# A nanobody against a bacterial TfoX N-terminal domain-containing protein

The surface that this nanobody covers on its target, a bacterial TfoX N-terminal domain-containing protein, spans a helical region and neighbouring strands. It presents several leucines and valines, along with acidic residues and arginines.

Target sequence: MFGGVGLYRGDLFFAIVARDVLYLKVDDETRGSFERIGSRPFRPYPDRPGSMQYYDVPLAVLEDADDLLRRARGAVAAAQRGGEKKSTRRRR

Starting nanobody: QVQLQESGGGLVQAGGSLRLSCAASGSNISDNMVGWYRQAPGKQREFVAISLESGSIYAGSVKGRFTISRDNAKNTVYLQMNSLEPEDTAVYYCNVLTEEGAYWGQGTQVTVSA

Here is the predicted structure of the unmutated complex.
Amino acid sequence: MFGGVGLYRGDLFFAIVARDVLYLKVDDETRGSFERIGSRPFRPYPDRPGSMQYYDVPLAVLEDADDLLRRARGAVAAAQRGGEKKSTRRRR
Amino acid sequence: QVQLQESGGGLVQAGGSLRLSCAASGSNISDNMVGWYRQAPGKQREFVAISLESGSIYAGSVKGRFTISRDNAKNTVYLQMNSLEPEDTAVYYCNVLTEEGAYWGQGTQVTVSA
């Protein structure tokens, strides 16, 4: 898998950890709140065009556990709205 | 409803090690984000580490020295702290982020003397 590890709530793929960074699933309802704090989308192949709708979580959010919880709930909700299926994770 | 109990704090000389434990009840940590935060006197609480289902994230100041881990069978989260420095002196809090809310332990004091 694209150099990172997927995180699930049940069958809902809602987050990625890659290169020591946490990314949370967004959709049209939630993307703006990440863009406003300067978060950028995950690029699975940095030397190629393309990105996934998972946005980085900056230190300011990690340090605010209530905000982190709120954003993590939003990621699960975004995954539910999209009907995103569980992908085969890279176990190695 | 969710209760967290930290232990393992104490006084240690610089360069030493401590292992903190956080026993959870009322919620299963296997499905939740769990973490450690710390607060030194007169400072804002700061992030130390978060354990995720299949990965961990650390504050830059502790990366390489601290390790978060969990034992889902014992519903317990750990923070192994090595190469301690006086700047690590703080009250250390564990927390669990659940669907019902964020829950915190009471804190355990870590004091690192020069």

Numbering runs sequentially along each chain and follows no antibody scheme. All structures and binding outcomes described here come from computation, and none has been measured.

At the start, the binder's framework residues Y37 and F47 meet target L62 and E63, its W104 rests on target A65, and its K63 forms a salt bridge with target D20. CDR2 faces the strands, while CDR3 reaches target L68, L69, R73 and R9. Each mutant is made from, and compared with, the best design so far, called the template. All mutations are in the binder.

## S to I at position 54, L to Y at position 97

In CDR2, S54 only grazes target V5, G6 and L7, while L97 in CDR3 lies against target L68 and L69. Predicted binding is about the same, so the template stays. I54 makes fuller contact with the same three residues, and Y97 adds target A65, but binder E99 stops packing against target R9. A larger contact area does not by itself secure a predicted gain.

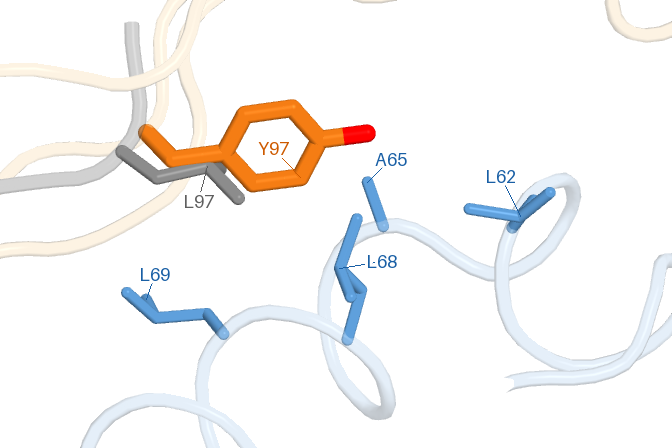
L to Y at position 97 near target A65, L68 and L69, with the old side chain gray, the new one orange and target residues blue. Only one of the repeated predictions is pictured each time, with dashes for its possible hydrogen bonds; some don't hold up in repeat predictions, and the text doesn't count them.

## S to F at position 54, I to L at position 57

S54 sits at the edge of target V5, G6 and L7, and I57, also in CDR2, rests on target V21 and L22. This mutant is predicted to bind worse and is dropped. It cannot be placed reliably on the target, so its contacts are unknown. Either the bulky ring or leucine's different branching could disturb the fit.

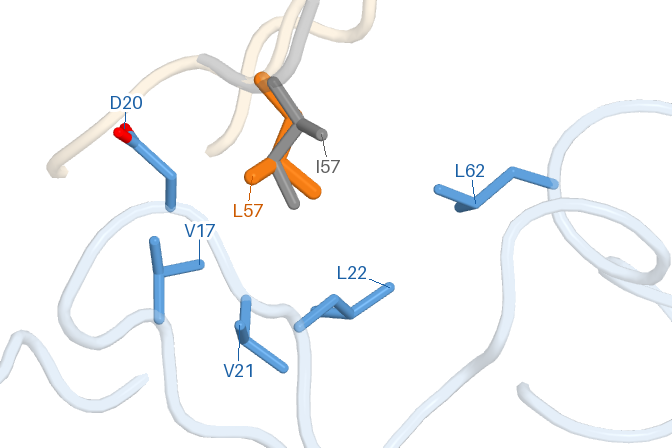
I to L at position 57, beside target V17, D20, V21 and L22.

## L to W at position 52, S to R at position 54

L52 in CDR2 leans on target L7, and S54 skims target V5, G6 and L7. The pair leaves predicted binding essentially level and is not kept. W52 extends from target L7 to V17 and L22, while R54 settles on target V5. There appears to be room for a larger hydrophobic residue at 52, though filling it brings no evident benefit in this pairing.

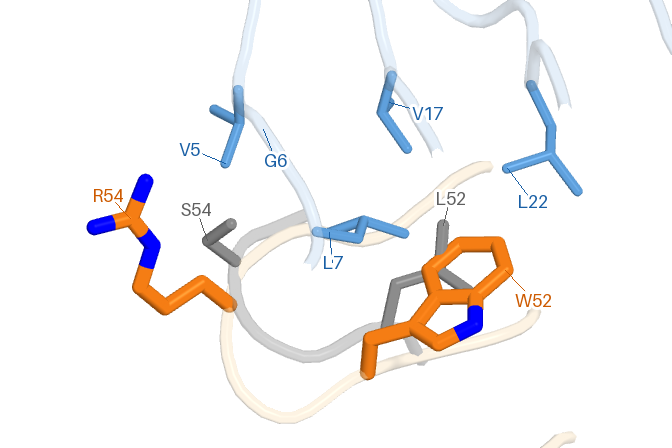
L to W at position 52 and S to R at position 54, with target V5, L7, V17 and L22.

## N to I at position 95, E to Q at position 100

Both CDR3 residues make marginal contacts, N95 with target A65 and E100 with target R73. The mutant is expected to bind about as well as the template, which remains in place. I95 still hardly reaches target A65, and Q100 gains a backbone hydrogen bond to target R73. Hydrophobicity probably adds little where a side chain has so little to touch.

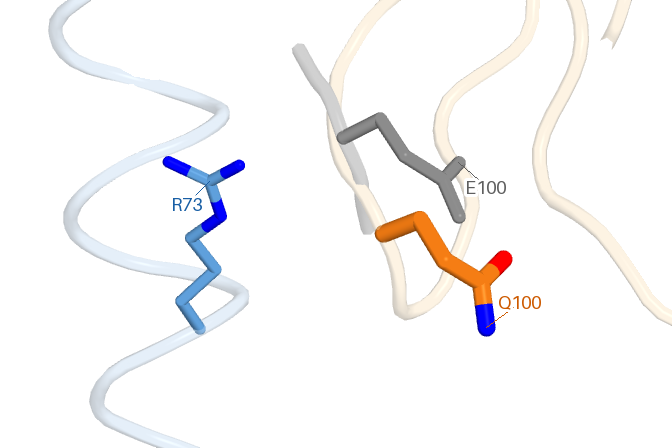
E to Q at position 100, next to target R73.

## L to K at position 52, A to D at position 102

L52 contacts target L7, whereas A102 in CDR3 only brushes target D66 and L69. These mutations are predicted to impair binding severely and are discarded. No dependable model of the complex emerges. Plausibly, lysine brings a charge onto a nonpolar patch, or aspartate is repelled by target D66, but the two effects cannot be separated.

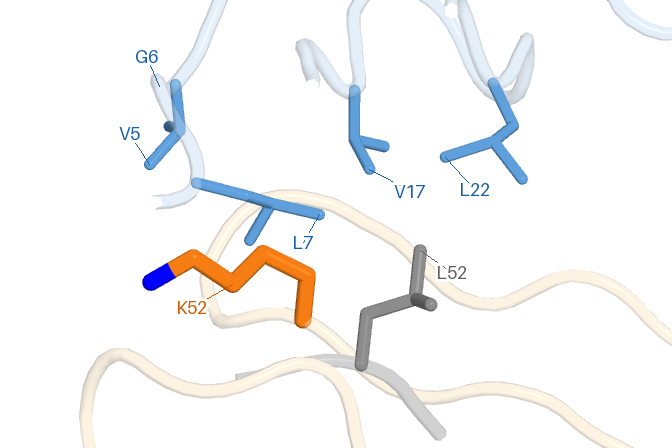
L to K at position 52, with target V5, L7, V17 and L22.

## L to V at position 52, L to V at position 97

L52 covers target L7, and L97 covers target L68 and L69. With both shortened, the nanobody is expected to be a weaker binder, and the template stands. The mutant's position on the target is uncertain. Valine is still hydrophobic but branches closer to the backbone, so it may fall short of the target leucines at either site.

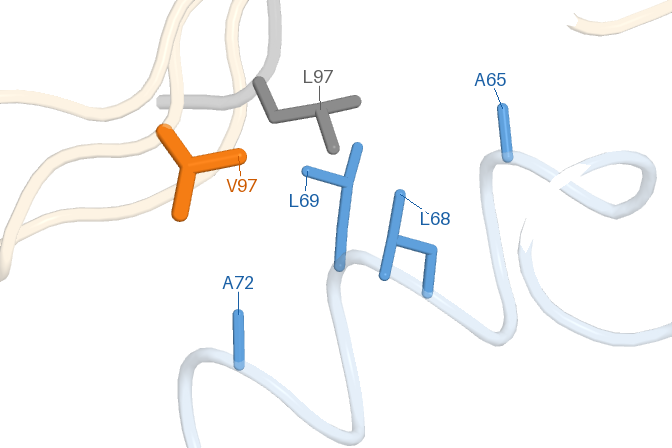
L to V at position 97, facing target A65, L68, L69 and A72.

## S to K at position 54, L to F at position 97

S54 lightly touches target V5, G6 and L7, and L97 sits against the helix at target L68 and L69. The combination is predicted to improve binding and becomes the template. K54 lies on target V5, and F97 adds target A65 while holding both leucines.

A phenyl ring plausibly suits this nonpolar helical face. Tyrosine reaches the same residues without a predicted gain, perhaps because its hydroxyl is costly to bury. The partners at 54 also differ, however, so F97 cannot take sole credit.

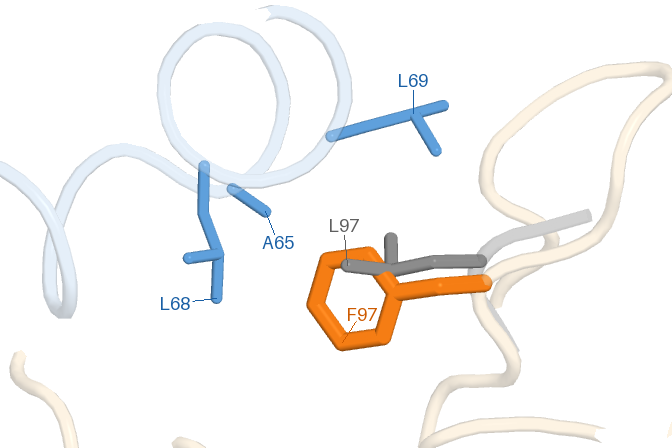
L to F at position 97, with target A65, L68 and L69.

## K to D at position 54, I to V at position 57

In the new template, K54 touches target V5, and I57 spans target V17, D20, V21 and L22. The mutant is predicted to bind worse and is set aside. D54 stays on target V5, but V57 keeps only target V17. Elsewhere, binder F47 loses target L59, binder E99 loses its salt bridge to target R9, and binder E53 gains one to target K86. Reduced packing, the charge reversal or both may be responsible.

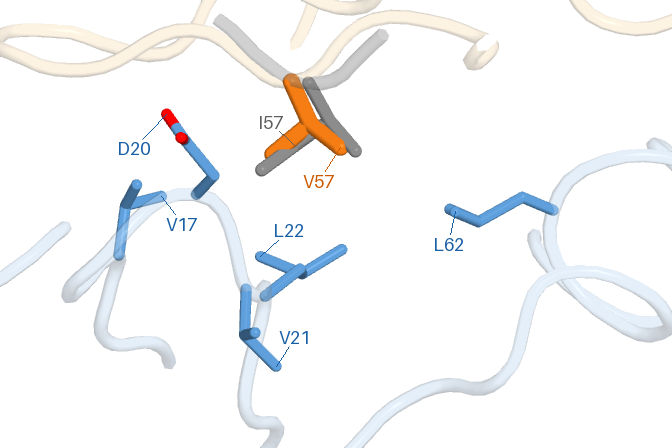
I to V at position 57, near target V17, D20, V21 and L22.

## S to A at position 56, F to I at position 97

S56 in CDR2 is just within reach of target D20, while F97 covers target A65, L68 and L69. A much weaker binder is expected, so neither mutation is kept. A56 has no stable contact, and I97 retains the leucines but gives up target A65. This supports a role for the ring's reach, although losing the serine hydroxyl might also unsettle CDR2.

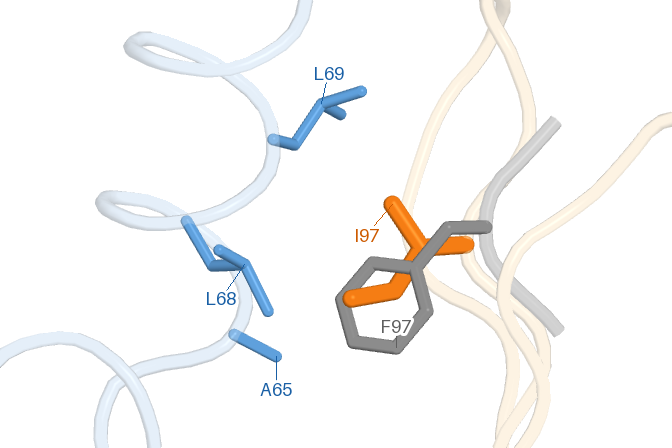
F to I at position 97, beside target A65, L68 and L69.

## L to R at position 52, E to R at position 53

L52 rests on target L7, and its neighbour E53 grazes target L7 and Y8. The two arginines are predicted to impair binding greatly, and the template is retained. The modelled complex is too uncertain to give contacts. As with lysine at 52, a charge may be poorly suited to target L7, and repulsion from nearby target R9 could add to the cost.

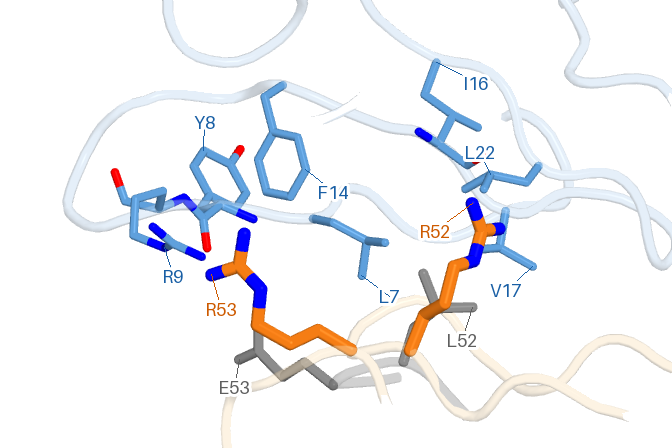
L to R at position 52 and E to R at position 53, overlaid on the template's pose near target L7, Y8, R9 and F14.

## I to L at position 50, G to Q at position 101

I50 in CDR2 scarcely meets target L62 and L68, and G101 in CDR3 is similarly marginal to target L69 and R73. This mutant is predicted to bind better, and both mutations carry forward. L50 now sits against target L68, whereas Q101 only skims target L69. The contacts point to leucine's shape as the likelier cause, but replacing a flexible glycine may also steady CDR3.

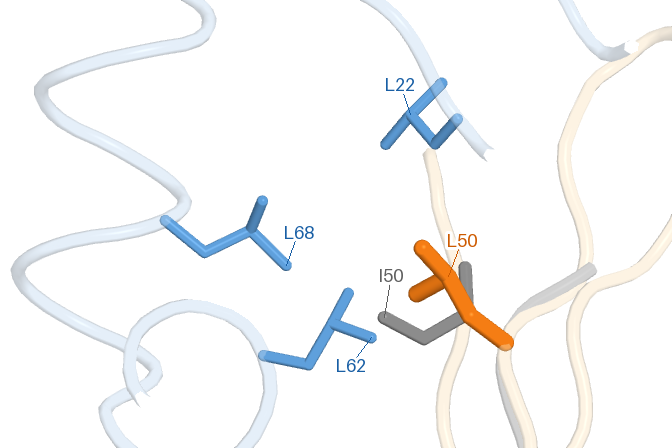
I to L at position 50, with target L22, L62 and L68.

## G to A at position 55, Q to P at position 101

G55 in CDR2 makes slight contact with target V17, as Q101 does with target L69. The result is expected to be a stronger binder and takes over as the template. A55 nestles against target V17, which binder I57 also engages, while P101 only brushes target D66. The backbone hydrogen bond to target R73 passes from binder E99 to T98, and binder E100 comes close to the like charge of target D66.

The added methyl group may fill a small gap, and proline may restrain the loop in a useful shape. Neither mutation is tested alone.

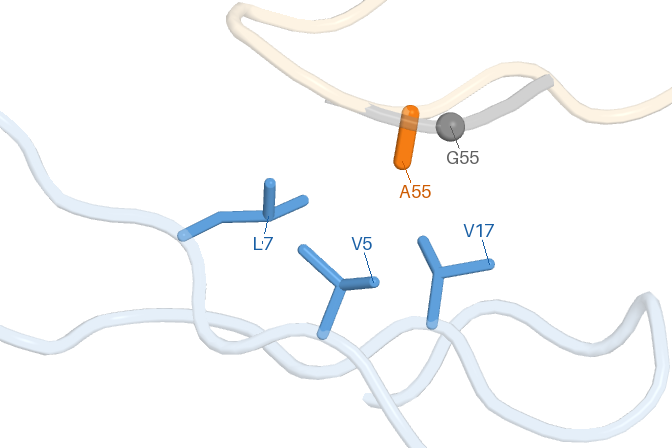
G to A at position 55, near target V5, L7 and V17.

## M to S at position 33, E to V at position 53

M33 in CDR1 lies against target L68 and A72, while E53 hardly touches target Y8. The mutant is predicted to bind far worse and is not adopted. Neither S33 nor V53 holds a steady contact. Removing methionine's long nonpolar chain from the helix seems the likelier cause, though valine may contribute.

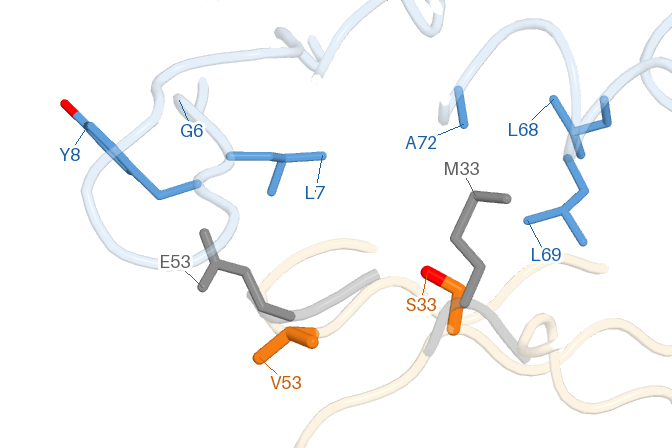
M to S at position 33 and E to V at position 53, with target L7, Y8, L68 and A72.

## I to F at position 57, E to W at position 100

I57 covers target V17, D20, V21 and L22. E100 touches target D66 and R70, forming a salt bridge with the arginine. Together, the aromatic replacements are predicted to impair binding sharply, leaving the template unchanged.

F57 keeps the same partners, and W100 lies across target D66, L69 and R70. The salt bridge is gone, however, as is the backbone hydrogen bond from binder F47 to target E63. The added bulk may shift the binder, with the new packing failing to repay the lost polar interactions.

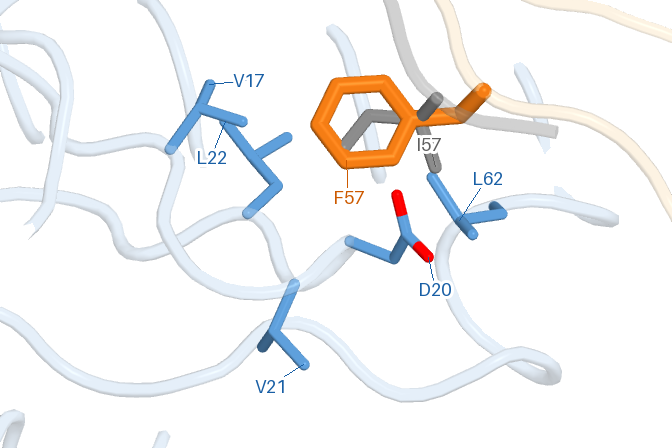
I to F at position 57, among target V17, D20, V21 and L22.

## M to F at position 33, P to N at position 101

M33 contacts target L68 and A72, and P101 lies at the fringe of target D66. The mutant is expected to be a weaker binder and goes no further. F33 meets target F14 instead of the helix, and N101 grazes target L69. Binder L50 loses target L68, binder I57 loses target V21, and binder T98 loses its hydrogen bond to target R73. Such scattered losses suggest a shifted interface, caused by the rigid ring, a looser CDR3 or both.

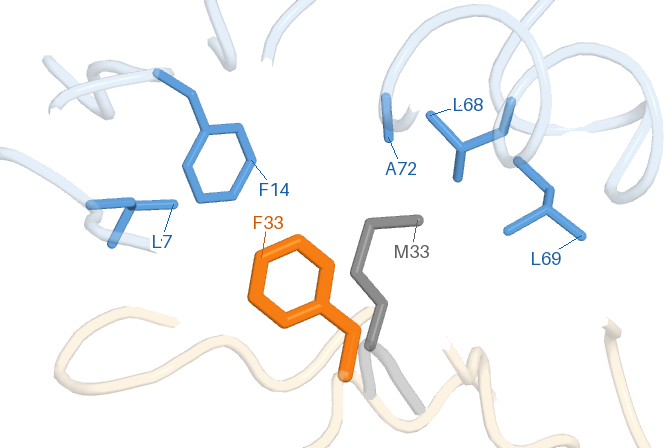
M to F at position 33, with target F14, L68, L69 and A72.

## E to Q at position 53, I to V at position 57

E53 has only a glancing contact with target Y8, while I57 reaches target V17, D20, V21 and L22. No appreciable change in binding is predicted, and the template stays. Q53 rests on target L7 and hydrogen-bonds to the backbone of target Y8, while V57 again keeps only target V17. A gain at 53 may offset a loss at 57. Alternatively, valine may cost little, with D54 explaining the earlier setback.

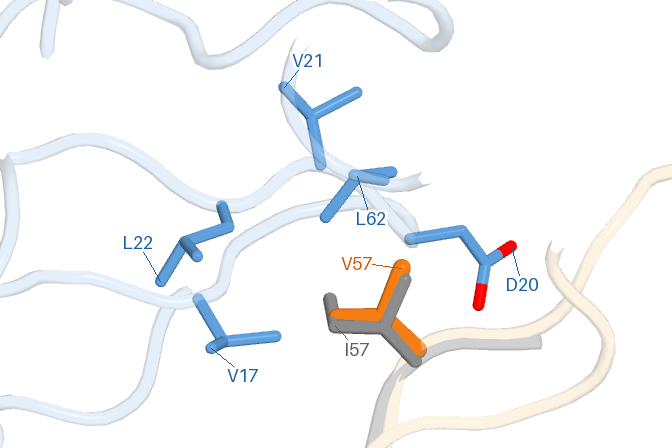
I to V at position 57, alongside target V17, V21, L22 and L62.

## The final design and what the target favors

The best design is predicted to bind far better than the starting nanobody, and its interface is modelled with confidence. It carries I to L at position 50, S to K at position 54, G to A at position 55, L to F at position 97 and G to P at position 101, the last by way of glutamine.

Final sequence: QVQLQESGGGLVQAGGSLRLSCAASGSNISDNMVGWYRQAPGKQREFVALSLEKASIYAGSVKGRFTISRDNAKNTVYLQMNSLEPEDTAVYYCNVFTEEPAYWGQGTQVTVSA

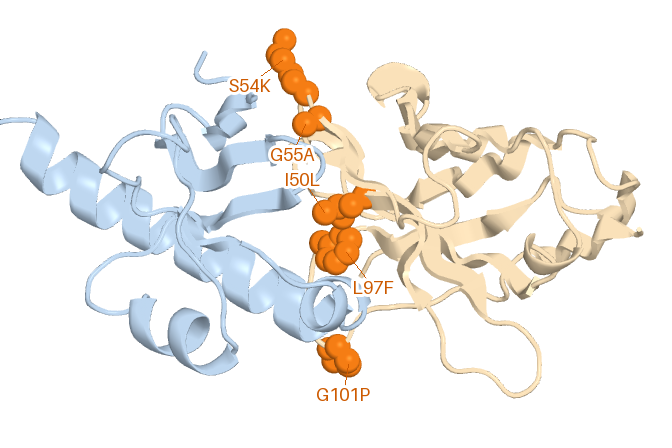
The whole final complex, with the target pale blue, the binder pale orange and side chains that differ from the start as orange spheres.

The predictions favor closely fitted nonpolar side chains on two target patches, though paired mutations make each single-position preference an inference. On the helical patch of target A65, L68, L69 and A72, they favor phenylalanine at binder position 97, leucine at 50 and flexible methionine at 33. On the strand patch of target V5, L7, V17, V21 and L22, they favor leucine at binder position 52, with tryptophan tolerated, alanine at 55 and isoleucine at 57. Lysine at 54 and proline at 101 accompany predicted gains, the proline probably through loop shape.

Around this core, the modelled interface retains binder Y37, F47 and W104 on the helical region. It also has salt bridges from binder K63 to target D20 and from binder E100 to target R70, and backbone hydrogen bonds from binder T98 and A102 to target R73 and D66, respectively.

The predictions argue against positive charge at binder position 52, valine or isoleucine at 97, and serine or phenylalanine at 33. They also suggest caution with leucine or phenylalanine at 57, aspartate at 54 or 102, and trading the E100 salt bridge for bulk. Overall, they favor modest changes that improve the local fit while preserving the surrounding contacts.